Changing a nanobody against a DUF1330 protein

The target is a DUF1330 domain-containing protein from Cytophagales: MPPTQVYYTLLVYIREGQESIYQDYENKVLPLLPKYKGKLELRLKNSITSPNHPDEIHVVSFPTIADFEAYRNDPKRLSLARLFEASVAKAVLIQGIKVDSESSG

The starting nanobody, numbered sequentially along its chain: QVQLQESGGGLVQAGGSLRLSCAASGSTSKFGMEGWYRQAPGKLRELVAAIYGSGEIDYADSVKGRFTISRDNAKNTVYLQMNSLKAEDTAVYYCNALRLLDGGFDFYWGQGTQVTVSS

Predicted structure:
């Protein structure tokens, strides 16, 4: 039976004026994903300025929940957590699985 | 509602030793990172030592070989053994703990304890 990947969607709300710190954080943290068999599936920047919508949306995948937890606890990632705190006003994490949108099957 | 309580600071002669303690109370959840920062007057707060949930340990280059961080899980306490102290180690030392949240982090800080190294 093939393993079912888990997907995590992160909705990020960036503090006013803190975009560059946020980008510095993510540029240092996202490269850690492969160490834990993680993959950045999609990274979107909101093209509409609205305080009610997230500024960035990330979709990442891992083979298992345990792989995701190992990524979250990576010492390098944790050492950079103050950059996240300085730049991110709010973040929402949603766990899911991929659903095929193709009807021909 | 985690509270961190430092103890062990004070005045010490150069070349001497001090042991700082940081006791955590409140929520019993395991932290992803615990450590010590220090801040000298007019300077930014800097990391001194960290111990991670993985067991991995980091030290600032300036303290490597002289300071040792350790954790007593039964007492929920983190220690910083400071040996061969120098005048440049004079600072307020802050205990810090980090808990992972869905989508973010919780940071907890102690009130700080003064370490003064005299010649």
């Amino acid at each position: 039976m093939p393993p079912t990947q888990v997907y995590y969607t992160l909705l990020v709300y960036i503090r006013e004026g803190q975009e560059s710190i946020y980008q510095d954080y993510e540029n240092k943290v996202l490269p850690l994903l492969p160490k834990y068999k993680g993959k950045l599936e999609l990274r979107l920047k909101n093209s509409i300025t609205s305080p009610n919508h997230p500024d960035e949306i990330h979709v990442v995948s891992f083979p298992t929940i345990a792989d995701f937890e190992a990524y979250r606890n990576d010492p390098k990632r944790l050492s950079l957590a103050r950059l996240f705190e300085a730049s991110v006003a709010k973040a929402v994490l949603i766990q899911g699985i991929k659903v095929d949108s193709e009807s021909s099957g | 509602q985690v509270q961190l309580q430092e103890s062990g600071g004070g005045l010490v002669q150069a070349g001497g030793s001090l042991r700082l303690s940081c006791a955590a109370s409140g929520s019993t959840s395991k932290f992803g990172m615990e450590g010590w920062y220090r801040q000298a007057p007019g300077k930014l707060r800097e990391l001194v030592a960290a111990i991670y949930g993985s067991g991995e340990i980091d030290y600032a280059d300036s303290v490597k070989g002289r300071f040792t961080i350790s954790r007593d899980n039964a007492k929920n306490t983190v220690y910083l053994q400071m040996n061969s102290l120098k005048a440049e180690d004079t600072a307020v030392y802050y205990c810090n703990a980090l808990r992972l949240l869905d989508g973010g982090f919780d940071f907890y800080w102690g009130q700080g304890t003064q370490v003064t190294v005299s010649s």

All structures and outcomes here come from a model's predictions, not from measurements.

What happens if the binder takes Tyr52Ile and Glu56Gln in CDR2, where both original residues rest against the target's Pro75 and Tyr52 also meets Leu78? Predicted binding is weaker, so the starting design remains the parent sequence. Ile52 keeps both partners, but Gln56 only grazes Pro75, and the binder's Phe107 loses the target's Arg82. A flat ring may cover proline better than a branched chain does, though either mutation could be responsible.

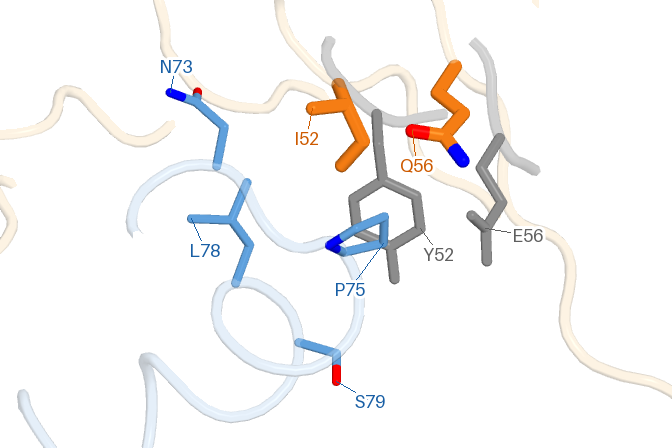
Tyr52Ile and Glu56Gln near the target's Pro75 and Leu78, with old side chains gray, new ones orange and target residues blue. Only one of the repeated predictions is pictured each time, with dashes for its possible hydrogen bonds; the text counts only contacts that most of the models share.

How about Leu98Tyr and Gly104Ala in CDR3, where Leu98 lies against the target's Leu78 and Ala81 and Gly104 brushes its Phe84? The variant is far less likely to bind, by the model, and is dropped. It has no reliable pose to inspect. Tyrosine may crowd the helix, or alanine may restrict a loop that needs glycine's flexibility.

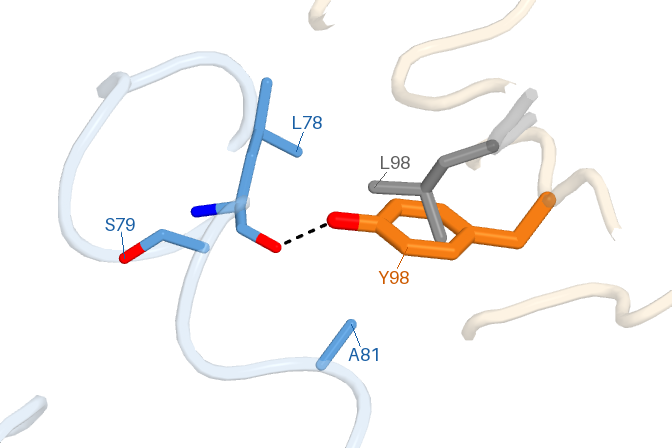
Leu98Tyr beside the target's Leu78, Ser79 and Ala81.

Suppose Leu98Ala shortens that same leucine, while Phe105Ile replaces the CDR3 ring that sits against the target's Arg77, Leu78, Ala81 and Phe84? This pair underperforms badly in silico and is discarded. The model cannot place the binder with confidence. Both mutations remove nonpolar surface, plausibly leaving this patch poorly filled.

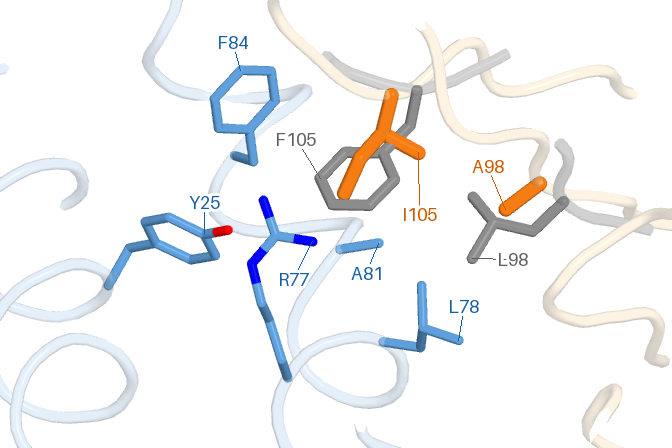
Phe105Ile and Leu98Ala with the target's Tyr25, Arg77, Leu78, Ala81 and Phe84.

What do Gly104Glu and Phe105Asp do, putting two acids where the binder's glycine skims the target's Phe84 and its phenylalanine covers that same patch? They are expected to reduce affinity and are not kept. The binder adopts a different pose, with both acids just reaching the target's Lys90 and Ala91, and Glu104 also Val92. Burying charge on a largely nonpolar surface is costly, which may explain the move.

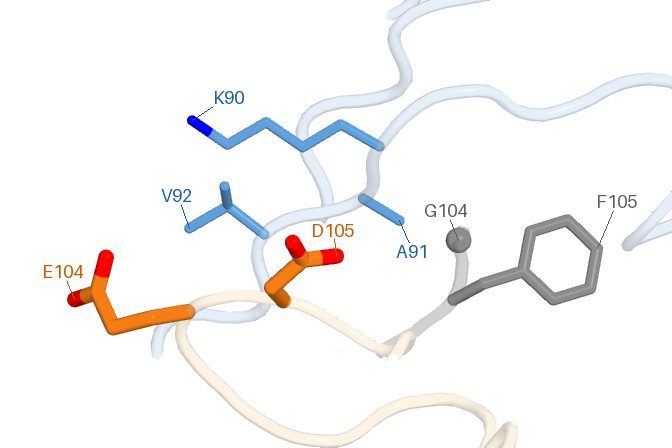
Phe105Asp and Gly104Glu near the target's Lys90, Ala91 and Val92, with the old binder laid onto the new pose.

Back in CDR2, how do Tyr52Phe and Glu56Leu fare at the two positions facing the target's Pro75? Together they are predicted to be neutral, and the parent sequence stands. Phe52 still meets the target's Pro75 and Leu78, while Leu56 makes only glancing contact with Pro75. The tyrosine hydroxyl appears dispensable.

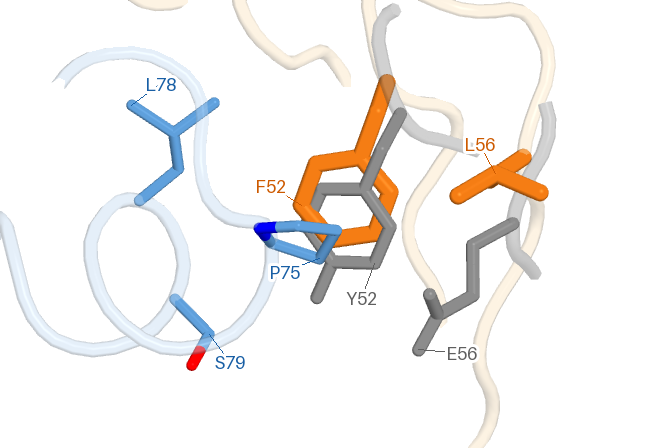
Tyr52Phe and Glu56Leu by the target's Pro75, Leu78 and Ser79.

What follows from Tyr52Leu and Phe107Asn, which replace the CDR2 ring on the target's Pro75 and Leu78 and a CDR3 ring on its Ala81, Arg82 and Glu85? Predicted binding is much weaker, and neither is retained. No dependable pose emerges. Leucine lacks a flat face and asparagine is small and polar, so packing may suffer at both sites.

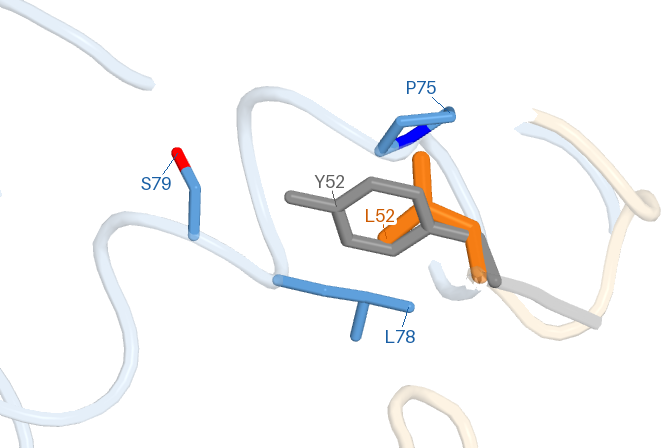
Tyr52Leu near the target's Pro75 and Leu78, with the variant laid onto the earlier design's pose.

Now consider Gly103Phe and Phe107Lys in CDR3: what if a ring replaces the glycine lightly touching the target's Leu10, Phe84, Ala91 and Leu93, and lysine replaces the ring by its Arg82? The pair is predicted to be deleterious and is set aside. With the pose uncertain, we can only suspect crowding at 103 or repulsion between the lysine and Arg82.

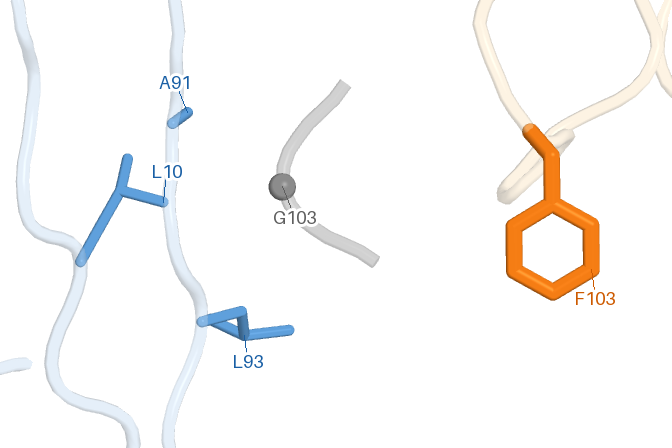
Gly103Phe near the target's Leu10, Ala91 and Leu93, with the variant laid onto the earlier design's pose.

And Tyr52Arg with Gly104His, changing the binder's contact with the target's Pro75 and Leu78 and its faint one with Phe84? By the model, this variant is much less likely to bind, so the parent sequence is unchanged. It finds no convincing placement. Arginine may be a poor match for two nonpolar partners, and histidine may disturb the loop.

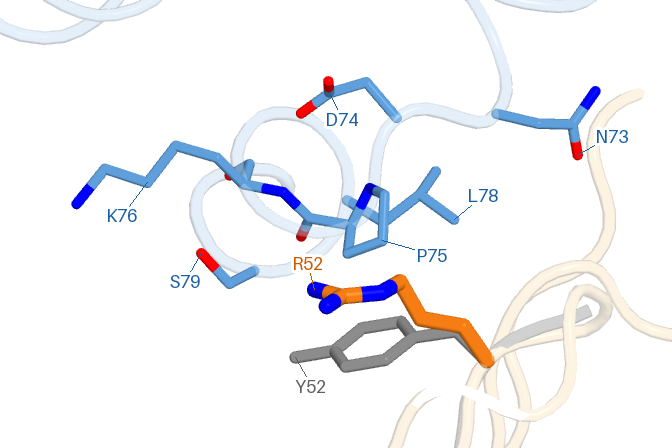
Tyr52Arg beside the target's Asn73 to Lys76, Leu78 and Ser79, with the variant laid onto the earlier design's pose.

What if Tyr52Phe, over the target's Pro75 and Leu78, comes with Asp58Asn, at a CDR2 position with no consistent target contact? Predicted binding is stronger, and this becomes the parent sequence. Phe52 keeps both partners, and Asn58 just reaches Pro75. Removing a charge nearby might help, but such small contact changes do not explain the gain.

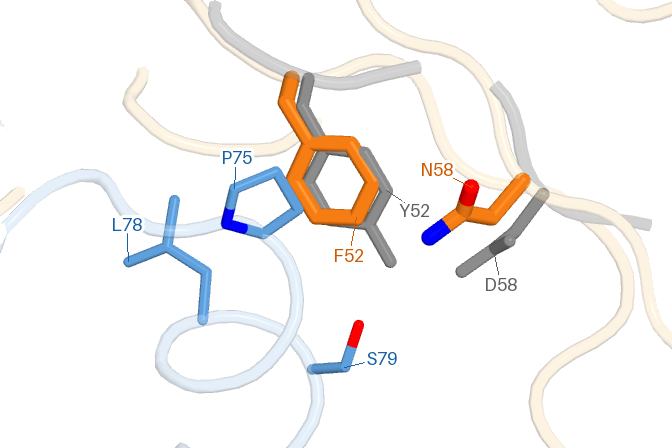
Tyr52Phe and Asp58Asn with the target's Pro75, Leu78 and Ser79.

How does this design respond to Leu98Gly and Leu100Ile in CDR3, when Leu98 now only brushes the target's Leu78 and Ala81, and Leu100 presses on its Arg72 and Leu78? The mutations are expected to reduce affinity sharply and are dropped. The model settles on no trustworthy pose. Glycine at 98 could leave a gap or loosen the base of the loop, though this round cannot separate the two changes.

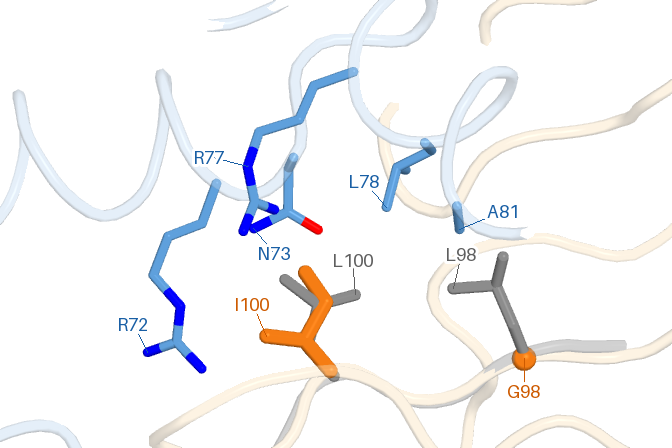
Leu100Ile and Leu98Gly near the target's Arg72, Asn73, Leu78 and Ala81.

What about Leu100Ile, again by the target's Arg72 and Leu78, with Leu101Val, at a CDR3 residue that makes a backbone hydrogen bond to Arg72? This pair outperforms the parent sequence in silico and replaces it. Ile100 adds the target's Asn73, and Val101 keeps the bond. In the binder's framework, Trp109 gains a hydrogen bond to the target's Glu85, and Arg45 no longer holds its positive charge close to the target's Arg82. The two beta-branched residues may steady the loop. Since Ile100 is tolerated here, Leu98Gly looks the likelier cause of the previous loss.

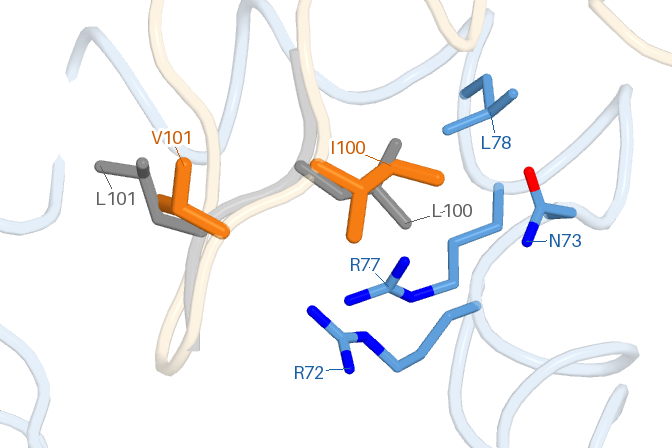
Leu100Ile and Leu101Val beside the target's Arg72, Asn73, Arg77 and Leu78.

Does it matter if Asn58Asp reverses the CDR2 mutation that grazes the target's Pro75, while Asp102Glu lengthens the CDR3 acid lying on its Leu93? Predicted binding is about the same, so neither is adopted. Asp58 loses the faint contact, and Glu102 still lies on Leu93. Asn58 thus seems inessential, unless the two effects cancel.

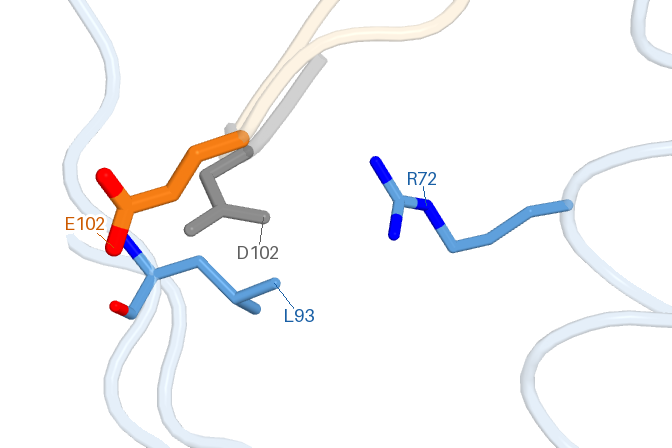
Asp102Glu with the target's Arg72 and Leu93.

And if Asp102Glu, on the target's Leu93, is paired with Val101Ile, at the backbone bond to its Arg72? The result is predicted to be neutral, and the parent sequence stays. Both interactions persist. A bond made through the backbone probably explains why similar side chains can trade places at 101.

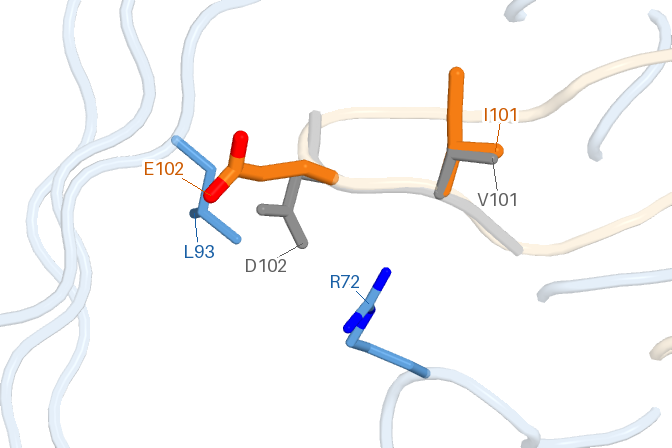
Asp102Glu and Val101Ile near the target's Arg72 and Leu93.

What comes of Met33Val, at the CDR1 residue touching the target's Leu78, together with Asp102Ile, facing its Leu93? They are predicted to be strongly deleterious and are discarded. Val33 still meets Leu78, but Ile102 only skims the target's Arg72 and Leu93. Although the binder's Leu98 settles onto the target's Ala81, framework contacts vanish: Tyr37 with the target's Arg82, Leu47 with its Ser79, and Trp109's bond to its Glu85. The shorter residue at 33, or the loss of an acid near Arg72, may shift how the binder sits.

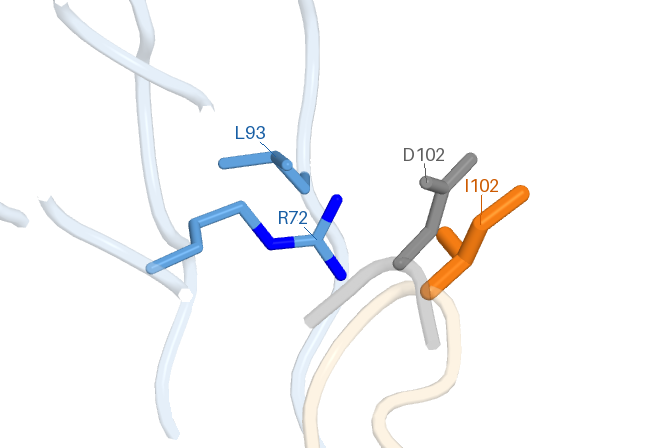
Asp102Ile beside the target's Arg72 and Leu93.

Where do Leu98Val and Phe107Leu lead, shrinking the CDR3 residue that brushes the target's Leu78 and Ala81 and the ring on its Ala81, Arg82 and Glu85? They are expected to enhance affinity, and both enter the parent sequence. Val98 sits firmly against Ala81, and Leu107 keeps all three partners. The binder's Met33 also gains the target's Ser79, and its Phe105 gains the target's Tyr25. Smaller but still nonpolar side chains may let the helix nestle closer, though neither mutation is tested alone.

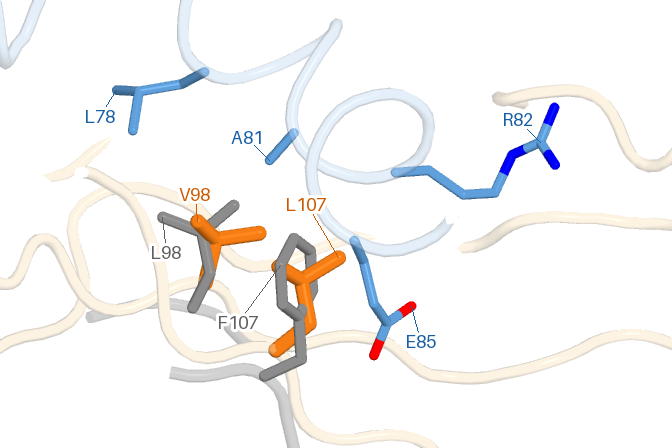
Phe107Leu and Leu98Val against the target's Leu78, Ala81, Arg82 and Glu85.

What of Gly104Met, where the binder's glycine grazes the target's Arg77 and Phe84, with Leu107Val, where its leucine spans Ala81, Arg82 and Glu85? Predicted binding is weaker, and the parent sequence is retained. Met104 lies against the target's Phe84, Lys90 and Ala91, but Val107 loses Arg82. The backbone bond to the target's Arg72 passes from the binder's Val101 to Asp102, while Leu47 loses the target's Ser79 and Trp109 its bond to Glu85. Valine may be too short, or methionine may displace the loop.

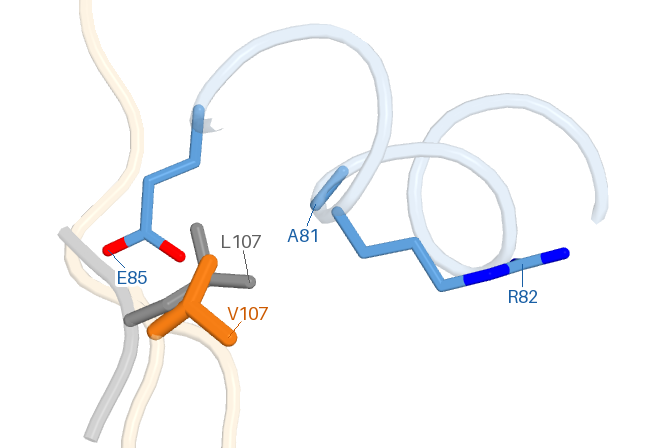
Leu107Val by the target's Ala81, Arg82 and Glu85.

The best design overall carries Tyr52Phe, Asp58Asn, Leu98Val, Leu100Ile, Leu101Val and Phe107Leu. Its interface is modelled with confidence, and its predicted binding is far stronger than the starting design's.

Its sequence is: QVQLQESGGGLVQAGGSLRLSCAASGSTSKFGMEGWYRQAPGKLRELVAAIFGSGEINYADSVKGRFTISRDNAKNTVYLQMNSLKAEDTAVYYCNAVRIVDGGFDLYWGQGTQVTVSS

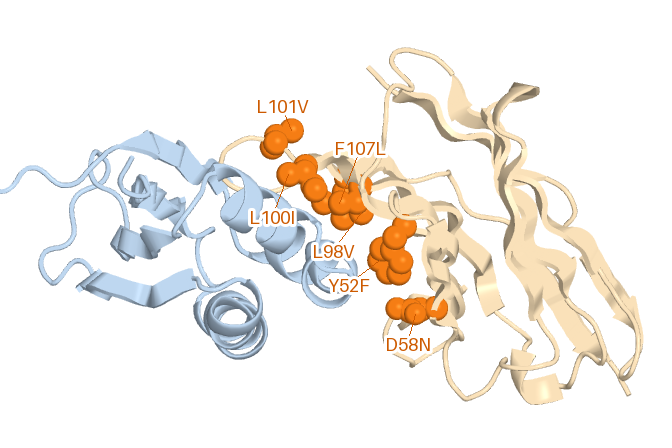
The final complex, with the target pale blue, the binder pale orange and side chains that differ from the start as orange spheres.

So what does this target want? The predictions favor nonpolar cover for its helical surface from Arg72 to Glu85. On the binder, that means an aromatic ring at 52 over the target's Pro75 and Leu78, and Phe105 against its Tyr25, Arg77, Leu78, Ala81 and Phe84. Medium aliphatic residues suit 98, 100 and 107, with valine, isoleucine and leucine in the best design. Position 101 accepts leucine, valine or isoleucine while its backbone bonds to the target's Arg72, and 102 accepts either acid. The binder's Met33 and its framework residues Tyr37, Arg45, Leu47 and Trp109 complete the interface around the target's Leu78, Ser79, Arg82 and Glu85.

The predictions disfavor losing the ring at 52 or 105, a tiny or bulky residue at 98, a polar or short one at 107, replacing Gly103 or Gly104, and combining Met33Val with Asp102Ile. Because every mutation came paired with another, each of these single-position lessons remains an inference.